The target is the bacillithiol system redox-active protein YtxJ from Flavobacteriales.

Target sequence: MGLFSNKQKTAFPWVKLTSSEQLQELLQSSETKPVLLFKHSTRCSISSMALNRFENQMDPEKATCVYLDLLVYRSLSNEIEALTGVQHQSPQAILISNHKVIYTETHNGISASDILKLI

Starting nanobody, numbered sequentially along its chain: QVQLQESGGGLVQPGGSLRLSCAASGDVFFINTMGWYRQAPGHQRELVAVKKLVGSAKYTESVKGRFTISRDNARKMVYLQMNSLKPEDTAVYYCNAETLKIGIEPPESYDYWGQGTQVTVSS

Backbone model:
């Protein structure tokens, strides 16, 4: 049952965030296309549910969707907080357009449909 | 706070070359652009070259073809390769970093400057 479902599913085109240099380049790219930072913990069911709901509702052509693995790259979440002033949470979505935070939500508040209305 | 440290200035004969370097350090910051400005005695500080993280560089007309700006974004370094130096290139050269504050408020830019390094081209 699950195997056939997975074969029909197209993988969501995440950009995986793994370095500070990459974060800086992604933030610069917010001048031309919105950047959605999605902080995820693979060991948290609330985070996994939020991620799955987001992937099902989000149009990946409308923003550069960036995935941050909080189990491996917590230091990059700390850097995002320092750069943006948005306090770290898990899970968390932060939408940046032209160097401005235009949306931030956590946990069950994360909504791709709300994000899409802003862009 | 961002600190900028220049190096590489000095005295050189006309037609010579120098390479300026600048390292940015300090608290966590987003650098929008890095660049080089210069100021000769009796003149206003002028842009020499500037570069974003990704993208092409911009140069003042008098240095095009002779100077090349480059960045090492991982190390937060900017360089200015100066070739075919002329007496009119004599100036104090300043490293500049433009940072942006990202947040819910409209972005604000902040300029940080190095202490300057003297470049003297003897005539």

All structures and binding changes here come from computational prediction, and none has been measured.

## Round 1: Positions 32 and 100

What do N32→D and L100→V do to the starting nanobody, our first template? Its N32, in CDR1, grazes target E31 and H99, while L100, in CDR3, rests against H99.

Computed binding goes down, so the template stays. The variant has no reliable placement on the target. Aspartate may repel E31, or the shorter valine may cover H99 less well, but the two effects cannot be separated.

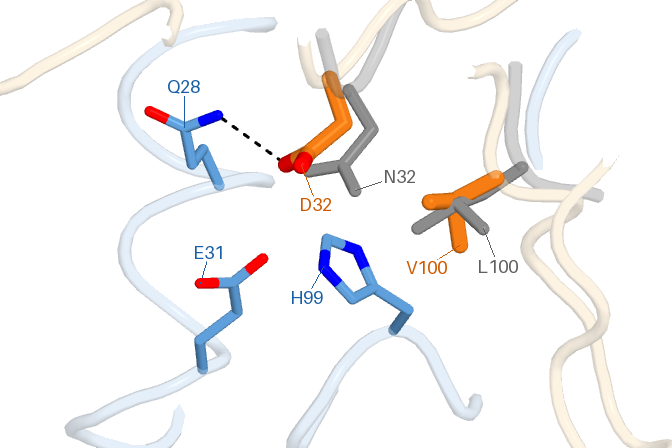
N32→D and L100→V near target Q28, E31 and H99, with old side chains in gray, new ones in orange and target residues in blue. Only one of the repeated predictions is pictured each time, with dashes for its possible hydrogen bonds; the text follows the consensus of the predictions, so the two can differ.

## Round 2: Position 30

How does F30→L fare? In the template, this CDR1 ring lies against target Q24, L27, Q28 and H99.

The change is predicted to weaken binding greatly and is dropped. The model cannot settle on a bound arrangement. Leucine is still hydrophobic, but it probably lacks the broad, flat surface needed to span the target's helix and its H99 loop.

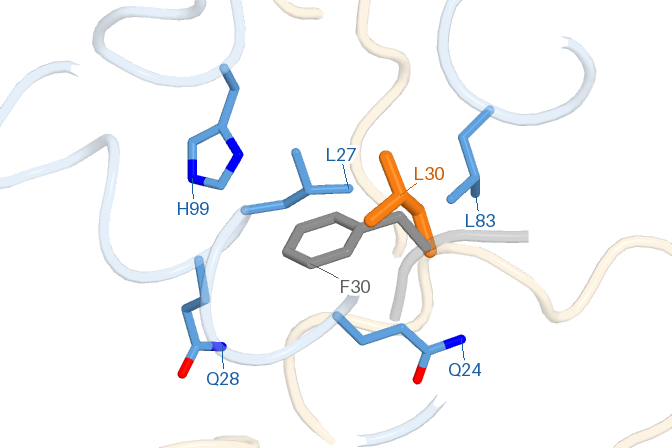
F30→L among target Q24, L27, Q28, L83 and H99.

## Round 3: Positions 52 and 102

What follows from K52→Q with I102→W? K52, in CDR2, leans on target Q28 and forms a salt bridge with E31. I102, in CDR3, contacts target L27 and H99.

Computed binding falls steeply, and neither change is kept. The new contacts are uncertain. Neutral glutamine cannot form the salt bridge, and tryptophan may be too bulky for the isoleucine's place, so either could be responsible.

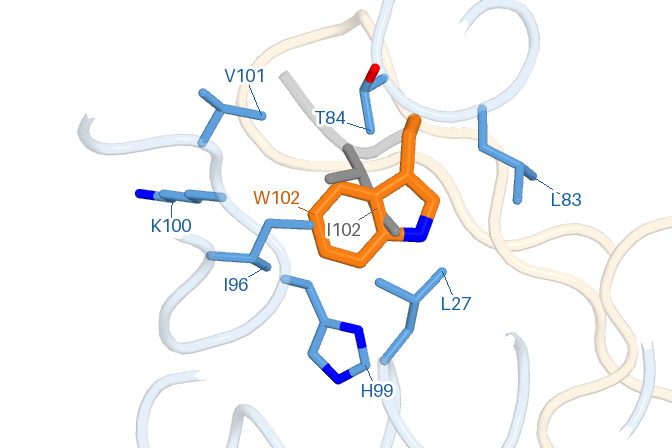
I102→W with target L27, L83, T84, I96, H99, K100 and V101.

## Round 4: Position 103

What happens when G103→R adds a side chain to CDR3? The glycine makes a backbone-to-backbone hydrogen bond with V101, in a target strand.

Arginine is predicted to diminish binding severely, so glycine stays. No dependable complex emerges. Glycine permits close approach and unusual backbone angles, and a large side chain may keep the loop from meeting the strand.

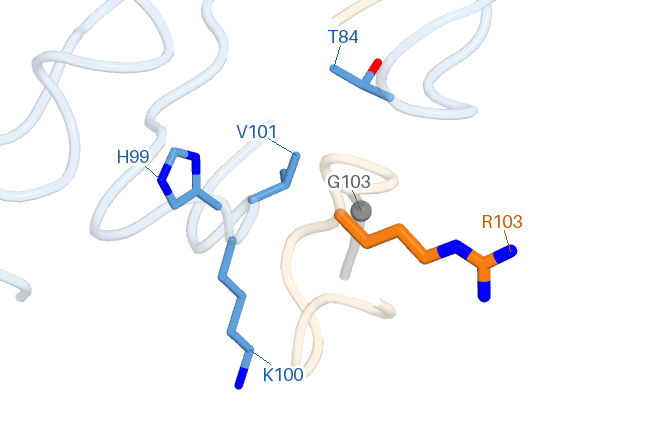
G103→R, overlaid on the template's pose, with target T84, H99, K100 and V101.

## Round 5: Positions 29 and 100

What is the effect of F29→Y together with L100→P? The binder's F29 hydrogen-bonds to target Q24 through its backbone, and L100 sits against target H99.

The pair is predicted to weaken binding sharply and is discarded. The variant's position on the target is unclear. Proline restricts the backbone and could bend CDR3 out of shape, though the added hydroxyl at position 29 may also contribute.

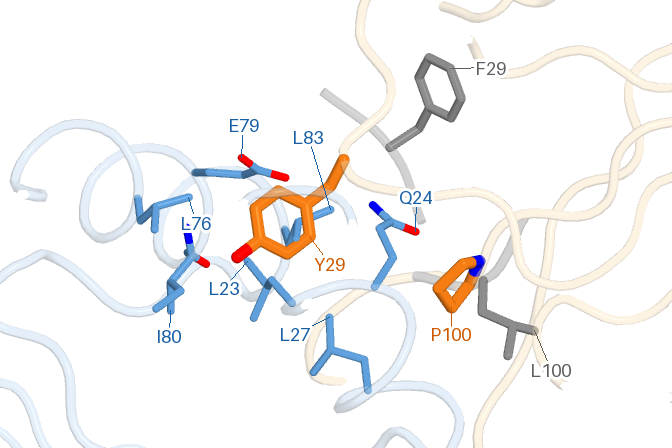
The F29→Y, L100→P variant, superimposed on the template's pose, with target L23, Q24, L27, L76, E79, I80 and L83.

## Round 6: Position 30

How does F30→M compare with the template? It puts a flexible chain in place of the ring that meets target Q24, L27, Q28 and H99.

Computed binding goes far down, and F30 remains. The model offers no trustworthy contacts for methionine. With leucine faring similarly, hydrophobicity alone seems insufficient here, and the site probably favors an aromatic ring.

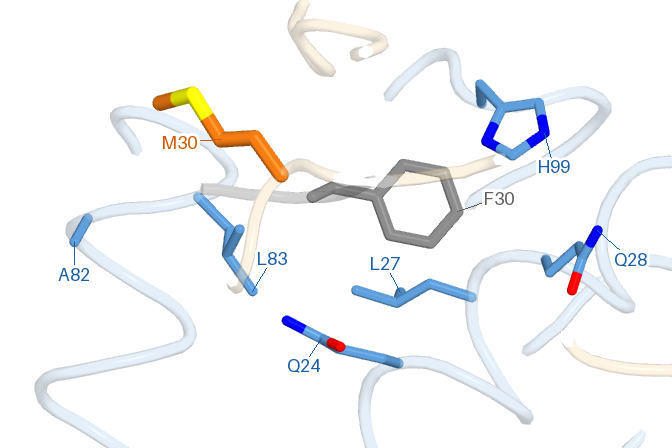
F30→M beside target Q24, L27, Q28, A82, L83 and H99.

## Round 7: Positions 101 and 105

What comes of K101→H and E105→Q, both in CDR3? K101 only brushes target H99, and E105 makes similarly light contact with target K100.

Together they are predicted to diminish binding greatly, and both are set aside. The bound arrangement is unresolved, and such faint original contacts do not explain the loss. The two charges might help shape the loop, or E105 might attract target K100 from a distance.

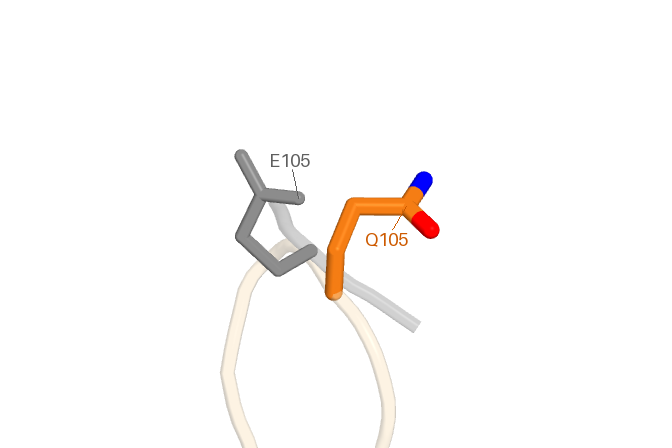
E105→Q, with no target residue near enough to be drawn.

## Round 8: Positions 29 and 107

How does the design respond to F29→S and P107→A? F29 bonds through its backbone to target Q24, while P107, in CDR3, lies against target H99.

There is a large drop in computed binding, so the template holds. The variant cannot be placed with confidence. Alanine may loosen a loop that proline stiffens, and a small polar serine may unsettle CDR1, but neither is tested alone.

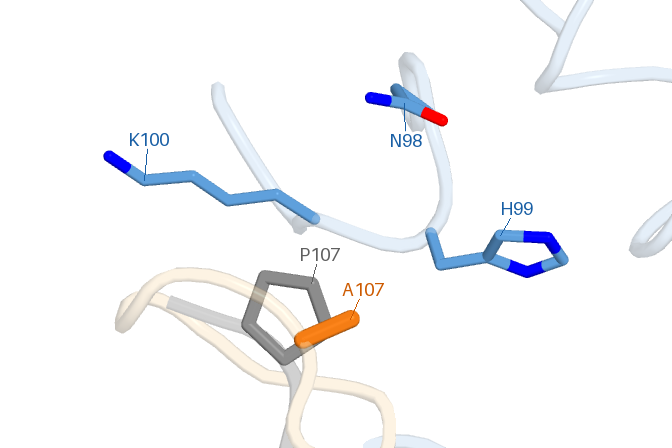
P107→A near target N98, H99 and K100.

## Round 9: Position 52

What does K52→T do by itself? The lysine runs along target Q28 and pairs its positive charge with target E31.

Threonine is predicted to weaken binding greatly and is not kept. No reliable complex is available, but a short, neutral side chain presumably gives up both reach and charge pairing. Loss of the same salt bridge would also fit the glutamine variant in round 3.

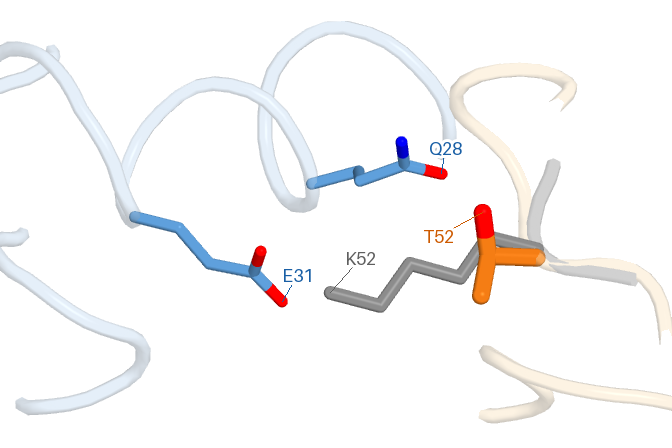
K52→T, laid over the template's pose, with target Q28 and E31.

## Round 10: Positions 100 and 104

What happens when L100→I and I104→L exchange two isomers in CDR3? L100 contacts target H99, and I104 contacts target V101.

Computed binding goes up, and this variant becomes the template. Both new residues keep the same partners, while the binder's I31 loses a backbone hydrogen bond to target Q24. The contacts therefore do not explain the gain. Moving a side chain's branch point may subtly improve the loop's shape or fit.

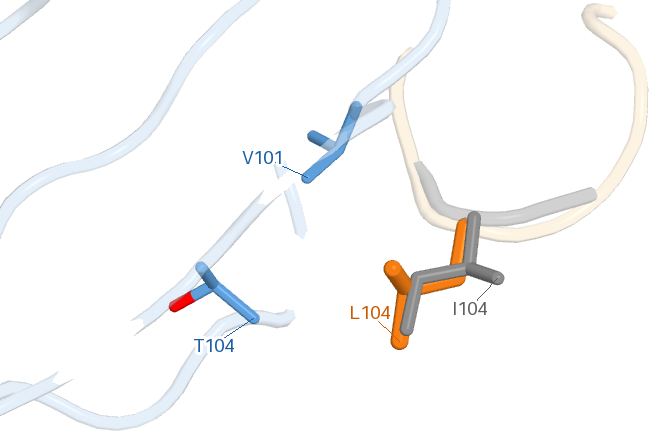
I104→L beside target V101 and T104.

## Round 11: Position 104

How does L104→D fare? The template's leucine rests on target V101.

The change is predicted to diminish binding sharply, so leucine stays. The model finds no convincing placement for the variant. Valine offers a nonpolar surface, and holding a charged aspartate against it would probably cost contact with water while returning little.

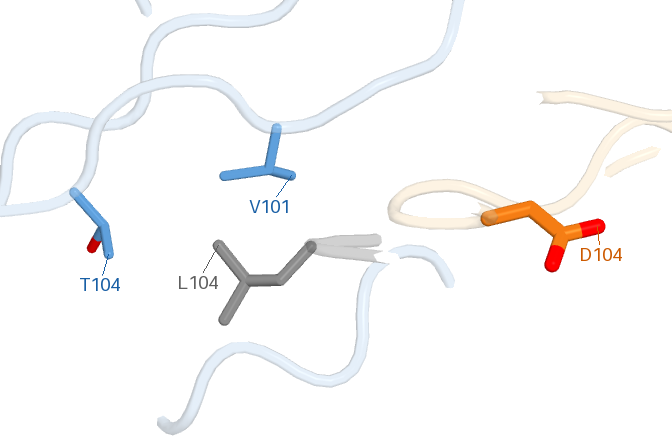
L104→D, overlaid on the template's pose, with target V101 and T104.

## Round 12: Position 104

What does L104→I, a return to the starting residue, do? It replaces the leucine against target V101 while the binder keeps I100.

Computed binding is essentially unchanged, and the template retains L104. Isoleucine contacts V101 too, so either hydrophobic isomer seems to serve. Because this variant differs from the start only by L100→I, that change probably accounts for the gain in round 10.

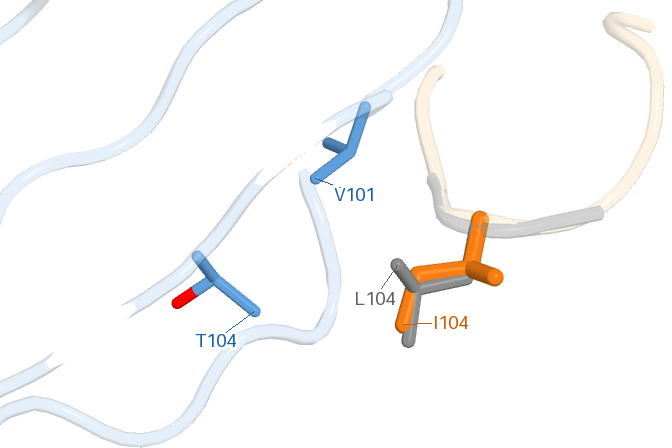
L104→I next to target V101 and T104.

## Round 13: Position 29

What is the effect of F29→V? The phenylalanine's link to the target is a hydrogen bond from its backbone to Q24.

Valine is predicted to boost binding and joins the template. The backbone bond persists, so the contacts give no direct explanation. A compact hydrophobic residue may seat CDR1 better. The ring appears dispensable, although tyrosine and serine, tried only alongside other changes, remain hard to judge.

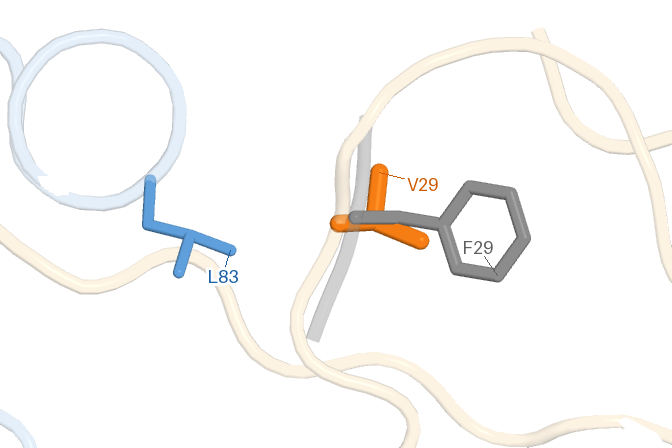
F29→V near target L83.

## Round 14: Positions 30 and 32

What follows from F30→Y with N32→A? F30 lies against target Q24, L27, Q28 and H99, whereas N32 now just skims target E31.

The pair is predicted to strengthen binding, and both changes enter the template. Y30 still rests against Q24, L27 and H99 and hydrogen-bonds to the backbone of Q28. A32 has no lasting contact with the target. Tyrosine may help by adding a polar anchor to the ring, and alanine may suit the loop better, but this round cannot divide the credit.

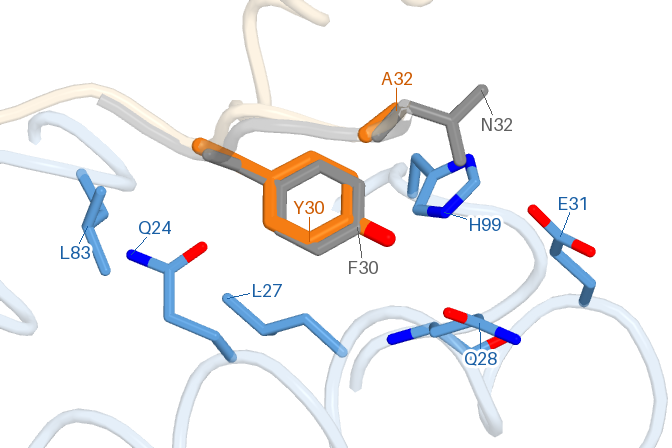
F30→Y and N32→A with target Q24, L27, Q28, E31, L83 and H99.

## Round 15: Positions 30 and 54

How do Y30→F and V54→H fare together? Y30 contacts target Q24, L27 and H99 and bonds to the Q28 backbone. V54, in CDR2, touches target E25 and bonds through its own backbone to Q28.

Computed binding goes down, leaving the template as it is. H54 keeps the valine's contacts and adds a hydrogen bond to E25, while F30 stays against the same patch but loses the bond to Q28. Losing the hydroxyl may outweigh the new bond, or histidine may carry a cost of its own.

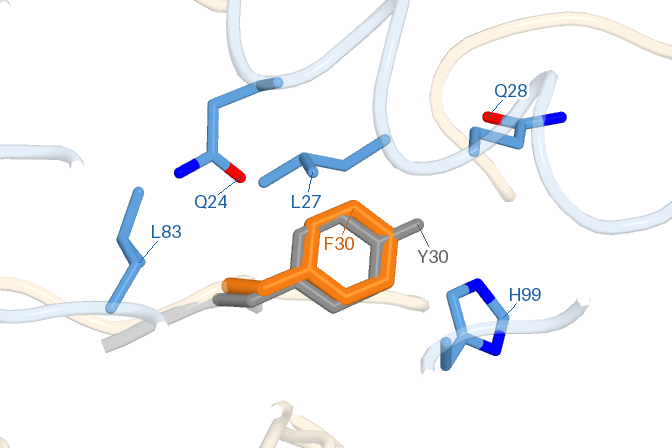
Y30→F among target Q24, L27, Q28, L83 and H99.

## Round 16: Position 105

What happens when E105→D shortens an acidic side chain in CDR3? The glutamate makes only glancing contact with target K100.

Aspartate is predicted to weaken binding, so E105 stays. D105 nevertheless presses against K100 and forms a salt bridge with it, which leaves the loss unexplained by contacts. An exposed ion pair can be worth little, and forming it with a shorter side chain may strain the loop.

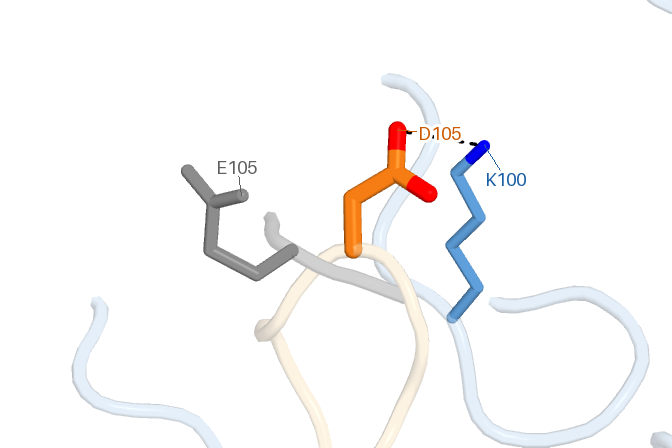
E105→D beside target K100.

## Round 17: Positions 53 and 105

What does L53→A do in combination with E105→D? L53, in CDR2, lies across target Q24 and Q28 and bonds through its backbone to Q28. E105 lightly touches target K100.

Computed binding drops steeply, and the pair is discarded. A53 keeps the backbone bond but loses the side-chain contacts, and D105 again pairs with K100. The binder's I102 gains contact with target T84, while G103 and L104 both lose their hold on target V101. The loss exceeds that from E105→D alone, suggesting that the leucine's bulk helps seat the binder.

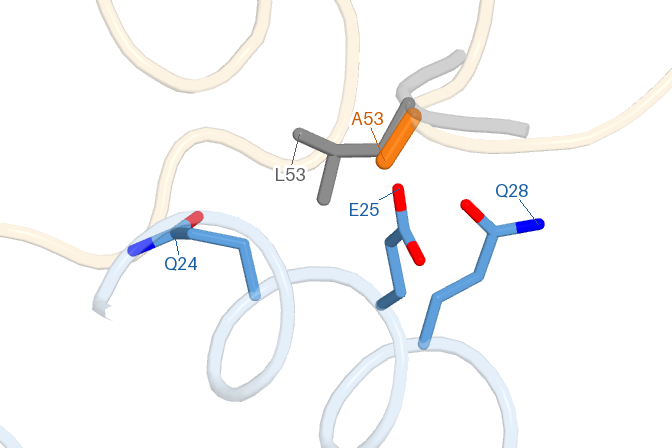
L53→A with target Q24, E25 and Q28.

## Round 18: Positions 32 and 105

What comes of A32→N alongside E105→D? A32 has no stable partner on the target, and E105 only grazes target K100.

This combination is predicted to diminish binding greatly and is not adopted. N32 brushes target E31 and H99, and D105 forms its salt bridge with K100. The binder's I102 and P107 gain contacts with target T84 and K100 respectively, but G103 and L104 again let go of V101. Since E105→D alone costs less, alanine at position 32 probably helps CDR3 stay aligned, at least when D105 is present.

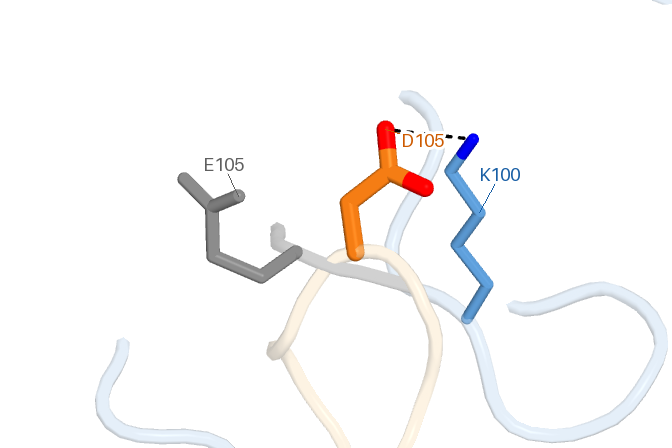
E105→D in the paired variant, with target K100.

## What the target wants

The best design overall is the template from round 14, carrying F29→V, F30→Y, N32→A, L100→I and I104→L. It is predicted to bind far better than the start, and its interface is modelled with confidence.

Final sequence: QVQLQESGGGLVQPGGSLRLSCAASGDVVYIATMGWYRQAPGHQRELVAVKKLVGSAKYTESVKGRFTISRDNARKMVYLQMNSLKPEDTAVYYCNAETIKIGLEPPESYDYWGQGTQVTVSS

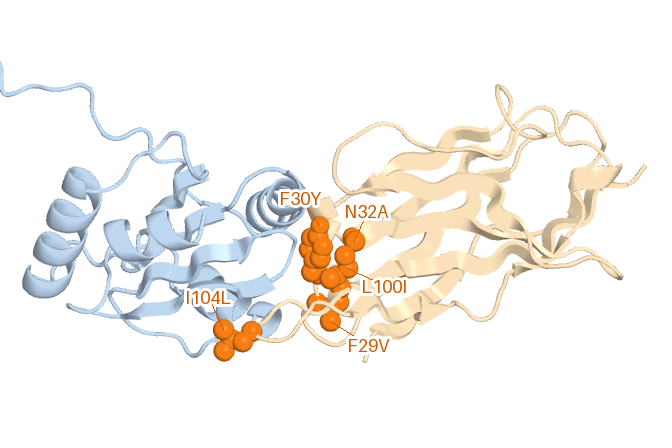
The whole final complex, with the target in pale blue, the binder in pale orange and side chains that differ from the start as orange spheres.

In CDR1, the predictions favor an aromatic ring at binder position 30 against target Q24, L27 and H99, with tyrosine also reaching the Q28 backbone. Leucine and methionine are poor substitutes. Beside it, compact V29 and A32 are preferred, apparently for indirect reasons.

In CDR2, they favor a long, positive K52 opposite target E31 and a bulky, hydrophobic L53 across Q24 and Q28, with V54 adding a backbone bond to Q28. The binder's V28 meets target E79, A82 and L83, and its framework N73 meets E21, but neither position is varied, so their preferences are unknown.

In CDR3, they favor nonpolar I100, I102 and P107 around target H99, though only position 100 is isolated by a variant. Target V101 is best met by glycine at binder position 103 and leucine or isoleucine at 104. The predictions argue against arginine at 103, aspartate at 104 or 105, and removing the charge at 52. An added hydrogen bond or salt bridge does not by itself raise computed binding, and both variants that gain other contacts while releasing V101 fare much worse.